# Shaping a nanobody to a DUF2493 protein from Haliscomenobacter

The surface this nanobody covers on its target, a DUF2493 domain-containing protein from Haliscomenobacter, is built mostly from loops and the helices beside them. Arginines and lysines lie there among glycines and patches of nonpolar side chains. The structures and binding effects described here, however plausible, are predictions rather than measurements.

Target sequence: MKLLITGSRRATAQDYAGLVAAIQKYAPQASEILHGGAMGADQLAEQYARAQGLPVTVIRPDYTQWPAKVAPLKRNHQLVALADGVIALYKGKRKGGTAYTARLAQDAGKLLVELHDSGEYTPGEQLSMPI

Starting nanobody: QVQLVESGGGSVQAGGSLRLSCAASGYTDDDYAMAWFRQAPGKGDERVAVIFTKSGNTNYADSVKGRFTISQDNAKNTVYLQMNSLKPEDTALYYCASADLDDNGGYYSNWGQGTQVTVSS

Here is the predicted structure of the unmutated complex.
């Protein structure tokens, strides 16, 4: 199972245990970690992969191929397309590129786990995208 | 609502200097990222520099390292791009963007309109 870990750049070491618990509960068969190559949640994803001896695929925005406003969203599409499941880690409001990525996973019928402040996000809240 | 306003663009001869400003308003916290992007005629976008306003950490595109410096004035919520040793290749529309760090990497939620920089040989 290829697991995409995405989320806030504000995520810290204090969020790691909650991330590990969510992986063990919802994606124990994870065999490859995908992430966006940023700080925060992406660093925790890298840390988990190293601790488990799992391969990692990193995709960063390509500003040479796409306009700057679009490139991060195209990167998120690429990651979700490769993933079998997604864990999204929020540190604030459920919005922006993380929420967009979660919506892509939901629309594709893929595993989606949403975490907030080291806990699970409350189901049923409507996704919103900044315009 | 967050608004970004650029200033300081203009024309200069090669070897000259300019300082761009990006003033942010409407932020409710002091921990965000500000970046300068540029778009030259017939080319894609380039992220020139980024600053994380709380830590002060910076990163630069290779094309501008040693010539451009990003800095901030936290009291004014303003970020600067000092551009030294300008080359004709630096001619572009320069625009700033800001990111809420609650979001994932590379995503910028607010964008300025841009300021033109023209470097003549």
């Amino acid at each position: 199972m290829k697991l995409l870990i995405t989320g806030s750049r504000r995520a810290t070491a204090q969020d790691y245990a909650g991330l590990v618990a969510a992986i063990q509960k919802y994606a124990p068969q994870a065999s490859e970690i995908l992430h966006g190559g940023a700080m925060g949640a992406d660093q925790l994803a890298e840390q988990y992969a190293r601790a488990q001896g799992l391969p990692v695929t990193v995709i960063r925005p390509d500003y040479t191929q796409w306009p700057a406003k679009v490139a991060p969203l195209k990167r998120n599409h690429q990651l979700v397309a490769l993933a079998d499941g997604v864990i999204a880690l929020y540190k604030g409001k459920r919005k922006g590129g993380t929420a967009y990525t979660a919506r892509l996973a939901q629309d594709a019928g893929k595993l989606l786990v949403e975490l907030h402040d080291s806990g699970e996000y409350t189901p049923g809240e409507q996704l919103s995208m900044p315009i | 609502q967050v608004q970004l306003v650029e200033s300081g663009g203009g024309s200069v001869q090669a070897g000259g200097s300019l300082r761009l400003s990006c003033a942010a308003s409407g932020y409710t916290d002091d921990d965000y990222a500000m970046a300068w992007f540029r778009q030259a005629p017939g080319k894609g976008d380039e992220r020139v520099a980024v600053i994380f306003t709380k830590s002060g950490n910076t990163n630069y595109a290779d094309s501008v390292k040693g010539r451009f410096t990003i800095s901030q004035d936290n009291a004014k919520n303003t970020v600067y791009l000092q551009m030294n040793s300008l080359k004709p290749e630096d001619t572009a529309l320069y625009y700033c963007a800001s990111a809420d760090l609650d979001d994932n990497g590379g995503y910028y939620s607010n964008w300025g309109q841009g300021t033109q920089v023209t470097v003549s040989s």

Residues are numbered sequentially along each chain, without an antibody numbering scheme. At the start, the binder's CDR3 loop runs along target S8, R9 and R10 and reaches R75 and the stretch from K95 to T98. CDR1 meets target R10, CDR2 meets M39, and the framework covers Y63, A68 and K69. All mutations are in the binder, and each mutant is compared with the working design, the best one so far.

## CDR3 along the target's loops

In simulations of the complex, the G105P mutant is predicted to bind less favorably than the starting design, which stays in place. The backbone of binder G105 forms a hydrogen bond with target R75, whereas the proline mutant yields no reliable structure to inspect. Proline restricts the backbone and lacks an amide hydrogen, so it may prevent a turn that glycine allows.

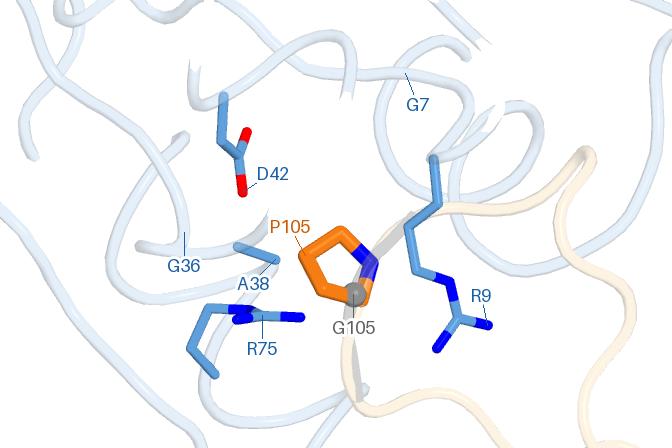
G105P near target R9, A38 and R75, with the old residue in gray, the new one in orange and target residues in blue. The close-ups each come from a single predicted structure, whose polar contacts are dashed; the text follows the consensus of the predictions, so the two can differ.

The predicted effect of L101M on binding is an improvement, and this mutant becomes the working design. Methionine keeps leucine's backbone hydrogen bonds to target S8, R9 and R10 and still lies against R9 and M39. Packing against target R10 fades, as do some of that arginine's links to binder D29 and D31. The contacts therefore do not explain the gain, though an unbranched, flexible chain may fit with less strain.

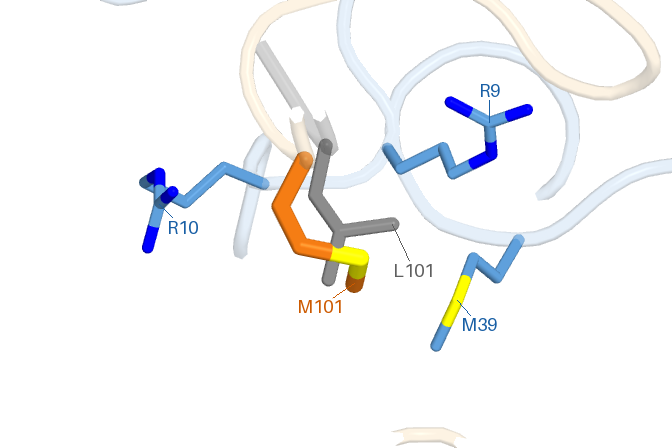
L101M beside target R9, R10 and M39.

Modelled binding by the M101W mutant trails that of the working design by a wide margin, so methionine stays. Tryptophan rests against target R10 and K95, and the backbone bonds from this position to S8, R9 and R10 disappear. Binder D102 also loses its salt bridge to target R10. The bulky ring probably displaces a backbone that both leucine and methionine leave seated.

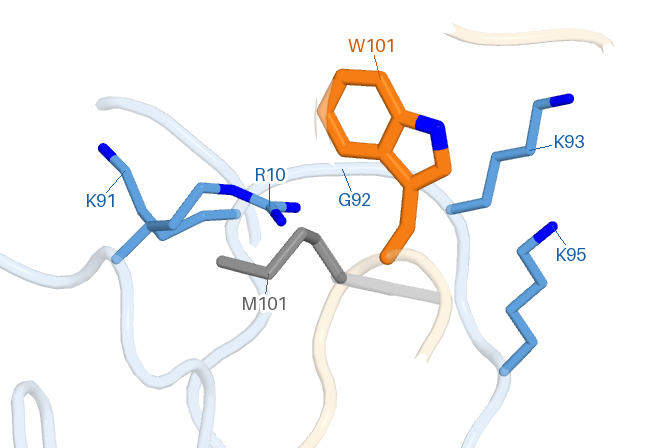
M101W with target R10, K91 and K95, the old binder laid onto the new pose.

## Around target M39 and R75

The F52Y+A99G+G106D mutant is computed to bind more favorably than the working design, and all three mutations are carried forward. Binder position 52, in CDR2, contacts target M39 with either ring, and position 99 only grazes R9 before and after.

The clearest change is at binder position 106, where glycine made only glancing contacts. Aspartate fits against target P61 and P72 and forms a salt bridge with R75, although it also approaches the like charge of target D42. The bridge plausibly outweighs that repulsion and some packing lost elsewhere, but this mutant cannot separate the contributions of its mutations.

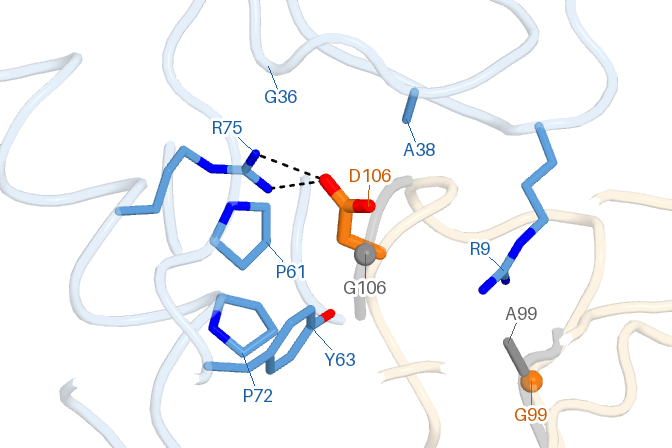
G106D and A99G among target R9, P61, P72 and R75.

For Y52F+M101L+D106N, the expected effect is a reduction in binding, and the working design is unchanged. Binder positions 52 and 101 return to their starting residues with their contacts intact, and CDR1 regains its earlier links to target R10. Asparagine, close to aspartate in size but neutral, still touches target P61 while losing P72 and the salt bridge to R75. The missing charge is a likely cause, though the reversions may contribute.

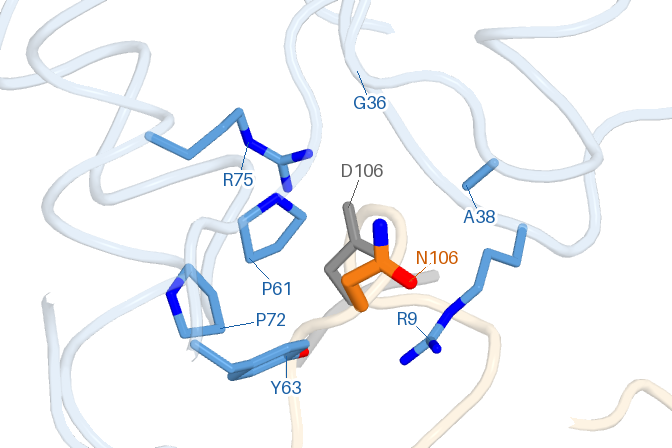
D106N beside target P61, P72 and R75.

## Between target P72 and G97

Predicted binding by the Y107S mutant falls short of the working design's, so tyrosine is retained. Serine preserves the backbone hydrogen bond to target R9 but cannot reach L73 and G97, which the ring covered. This suggests that the side chain contributes by burying nonpolar surface.

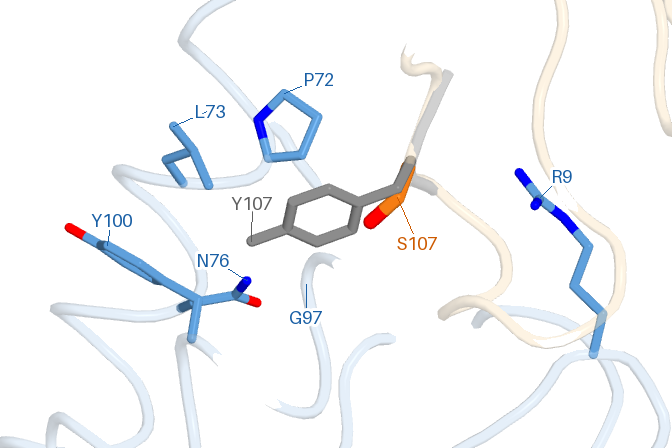
Y107S with target R9, L73 and G97.

In the modelled complex, the N104M mutant binds more favorably than the working design and takes its place. Asparagine's hydrogen bond to target T6 is lost, the backbone bond to R9 remains, and methionine settles against P72, N76 and G97. Binder D106 also gains contact with target A38. A buried polar group must shed water to make its hydrogen bond, so filling this space with a longer nonpolar chain may be the better trade.

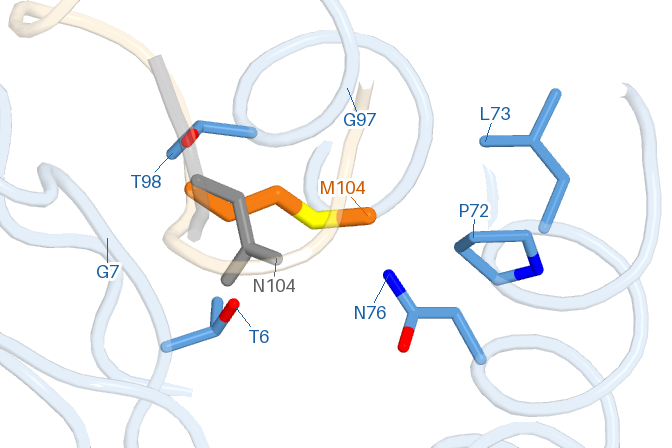
N104M among target T6, P72, N76 and G97.

The computed effect of D31E+G105S+Y107V is a large reduction in binding, and none of these mutations is kept. Binder E31 fails to keep aspartate's salt bridge to target R10, and V107 loses the ring's contacts with L73 and G97. Binder S105 adds packing against target R9 and M39 and a hydrogen bond to the M39 backbone, yet binder M101 loses its backbone pairing with R9 and R10. New contacts apparently cannot make up for a disturbed loop, although no single mutation can be blamed.

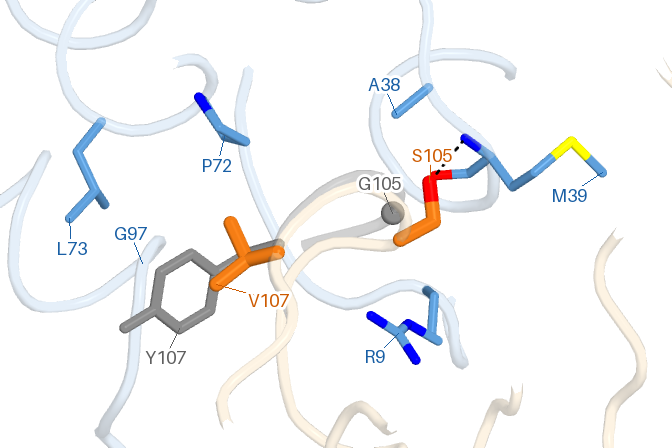
G105S and Y107V with target R9, M39, L73 and G97.

## The neighbors of target R9

Binding by the Y108D mutant is predicted to lag far behind that of the working design, and the mutation is dropped. Binder Y108 only brushes target R9, and the mutant cannot be placed on the target with confidence, so the contacts offer no explanation. The ring may support the shape of CDR3 itself.

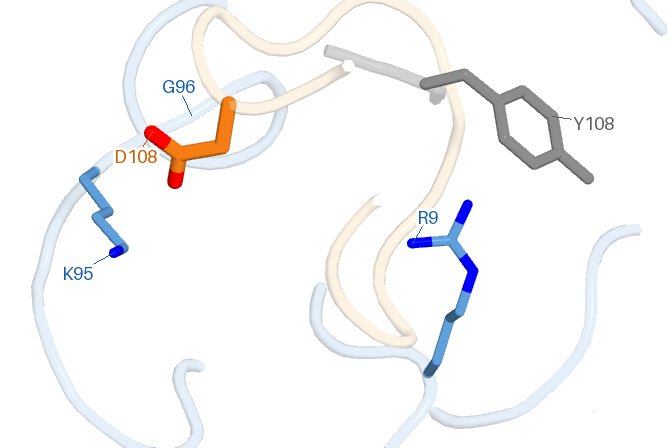
Y108D near target R9, K95 and G96, the mutant laid onto the earlier design's pose.

The A33N mutant is computed to bind far less favorably than the working design, so alanine stays at this CDR1 position. Its methyl group sits against target R9, whereas asparagine forms a hydrogen bond with that residue. Meanwhile binder M101 loses its backbone pairing with R9, and D106 loses contact with target A38, although binder D103 and Y107 gain contacts. The larger side chain may nudge an arginine around which much of CDR3 is arranged.

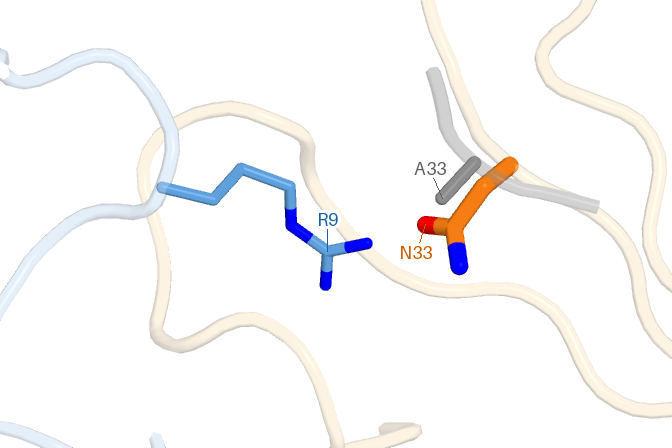
A33N beside target R9.

Judged against the working design, G99I+Y107A+Y108F brings a steep drop in predicted binding and is set aside. Binder G99 and Y108 had only slight contact with target R9, while Y107 covered L73 and G97. No dependable structure emerges for the mutant. Losing the ring at 107 would fit the serine result, but crowding by isoleucine or the missing hydroxyl at 108 could also matter.

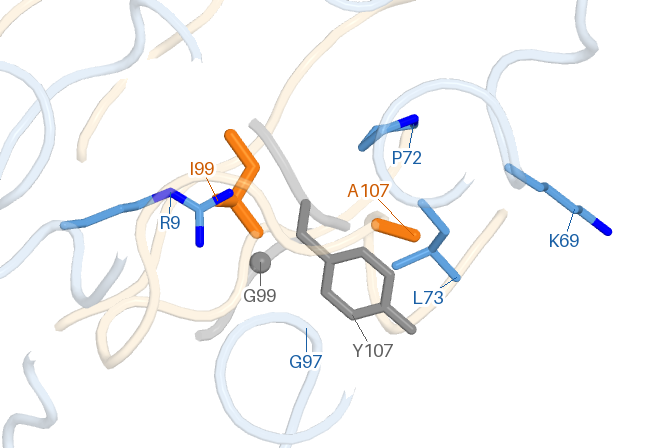
Y107A and G99I near target R9, L73 and G97, the mutant laid onto the earlier design's pose.

## CDR3 opposite target R10, R75 and K95

Computed binding by the D106L mutant trails that of the working design, which keeps its aspartate. Leucine touches target A38 and P61 just as aspartate does, but it cannot form the salt bridge with R75. Backbone bonds from binder D45 to target Y63 and from binder G105 to target R9 also go, while binder M104 and Y107 gain contacts. With position 106 changed alone, the inference that its charge matters becomes firmer.

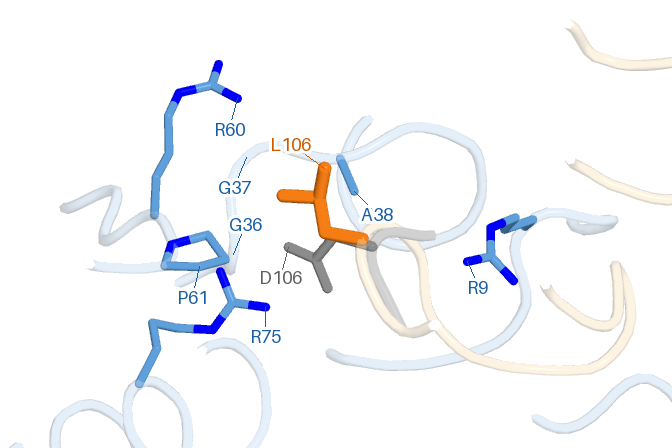
D106L among target A38, P61 and R75.

The Y52L+D102E+D106I mutant is modelled to bind much less favorably than the working design and is not adopted. Beforehand, binder Y52 lies against target M39, D102 pairs with R10 and touches K91, and D106 pairs with R75. The mutant's placement is too uncertain to give new contacts. Isoleucine removes a charge, glutamate moves one outward and leucine replaces a ring, and any of these could contribute.

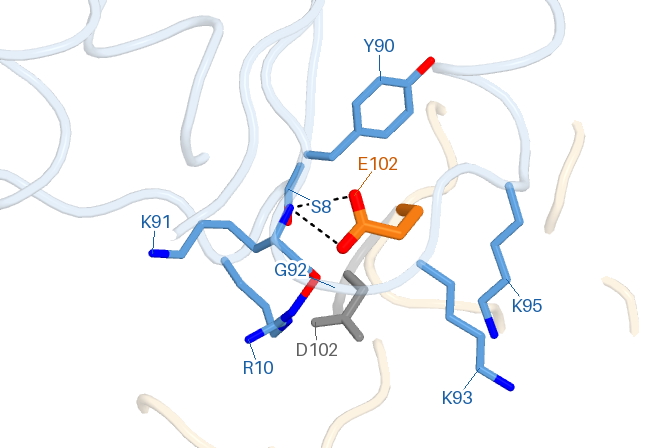
D102E near target S8, R10 and K91.

The expected effect of D100G on binding is a reduction, so aspartate remains. Glycine keeps the backbone hydrogen bond to target R9 but gives up the salt bridge to K95, with no other contact changing. The lost charge pair is the simplest explanation, though glycine may also loosen the loop.

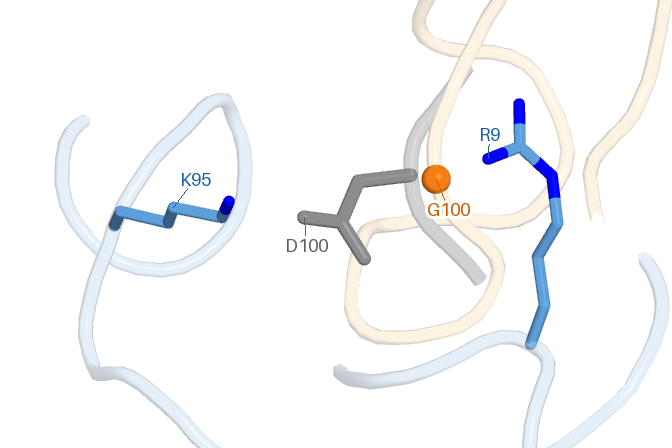
D100G beside target R9 and K95.

Predicted binding by the D106R mutant falls far below that of the working design, and the mutation is discarded. Aspartate sat against target A38 and P61 and paired with R75, while the arginine mutant has no trustworthy placement. A long, positive side chain would probably crowd this site and repel R75, consistent with the milder loss for neutral leucine.

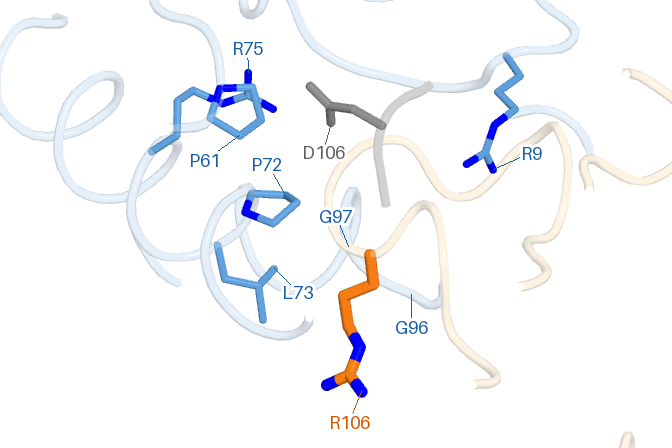
D106R near target P61, P72 and R75, the mutant laid onto the earlier design's pose.

## The interface as a whole

The best design overall is F52Y+A99G+L101M+N104M+G106D. It is predicted to bind far more favorably than the starting nanobody, with moderate confidence in the modelled interface.

Final nanobody: QVQLVESGGGSVQAGGSLRLSCAASGYTDDDYAMAWFRQAPGKGDERVAVIYTKSGNTNYADSVKGRFTISQDNAKNTVYLQMNSLKPEDTALYYCASGDMDDMGDYYSNWGQGTQVTVSS

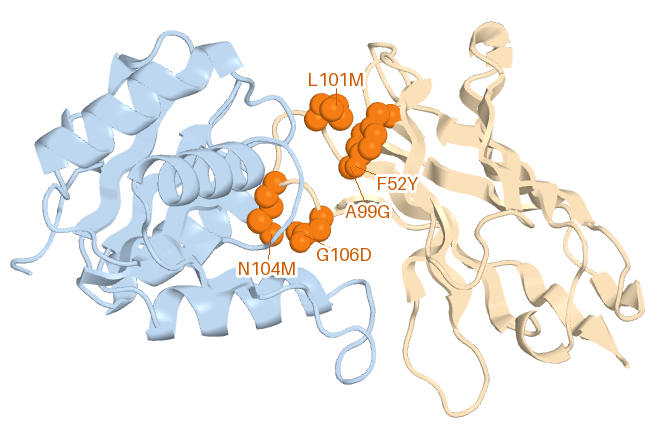
The whole final complex, with the target in pale blue, the binder in pale orange and side chains that differ from the start as orange spheres.

The predictions favor a binder whose CDR3 backbone hydrogen-bonds along target S8, R9 and R10, with acidic side chains facing the surrounding positive charges. Binder D100 pairs with target K95 and D106 with R75, each supported by single mutants. Binder D31 and D102 pair with target R10, though neither is tested alone.

For packing, they favor flexible methionines at binder positions 101 and 104, and tyrosine at 107 over target L73 and G97. An aromatic ring at binder position 52 covers target M39, while the unmutated framework residues F37, D45 and W111 meet the target's Y63 to K69 loop. Small residues appear to suit binder positions 33 and 105, and possibly 99, and Y108 is best retained despite its slight contact.

The changes to avoid are tryptophan at binder position 101, proline at 105, a neutral or positive replacement for D106, a short side chain at 107 and aspartate at 108. Above all, the predictions disfavor new contacts that come at the cost of the backbone pairing with target R9 and R10.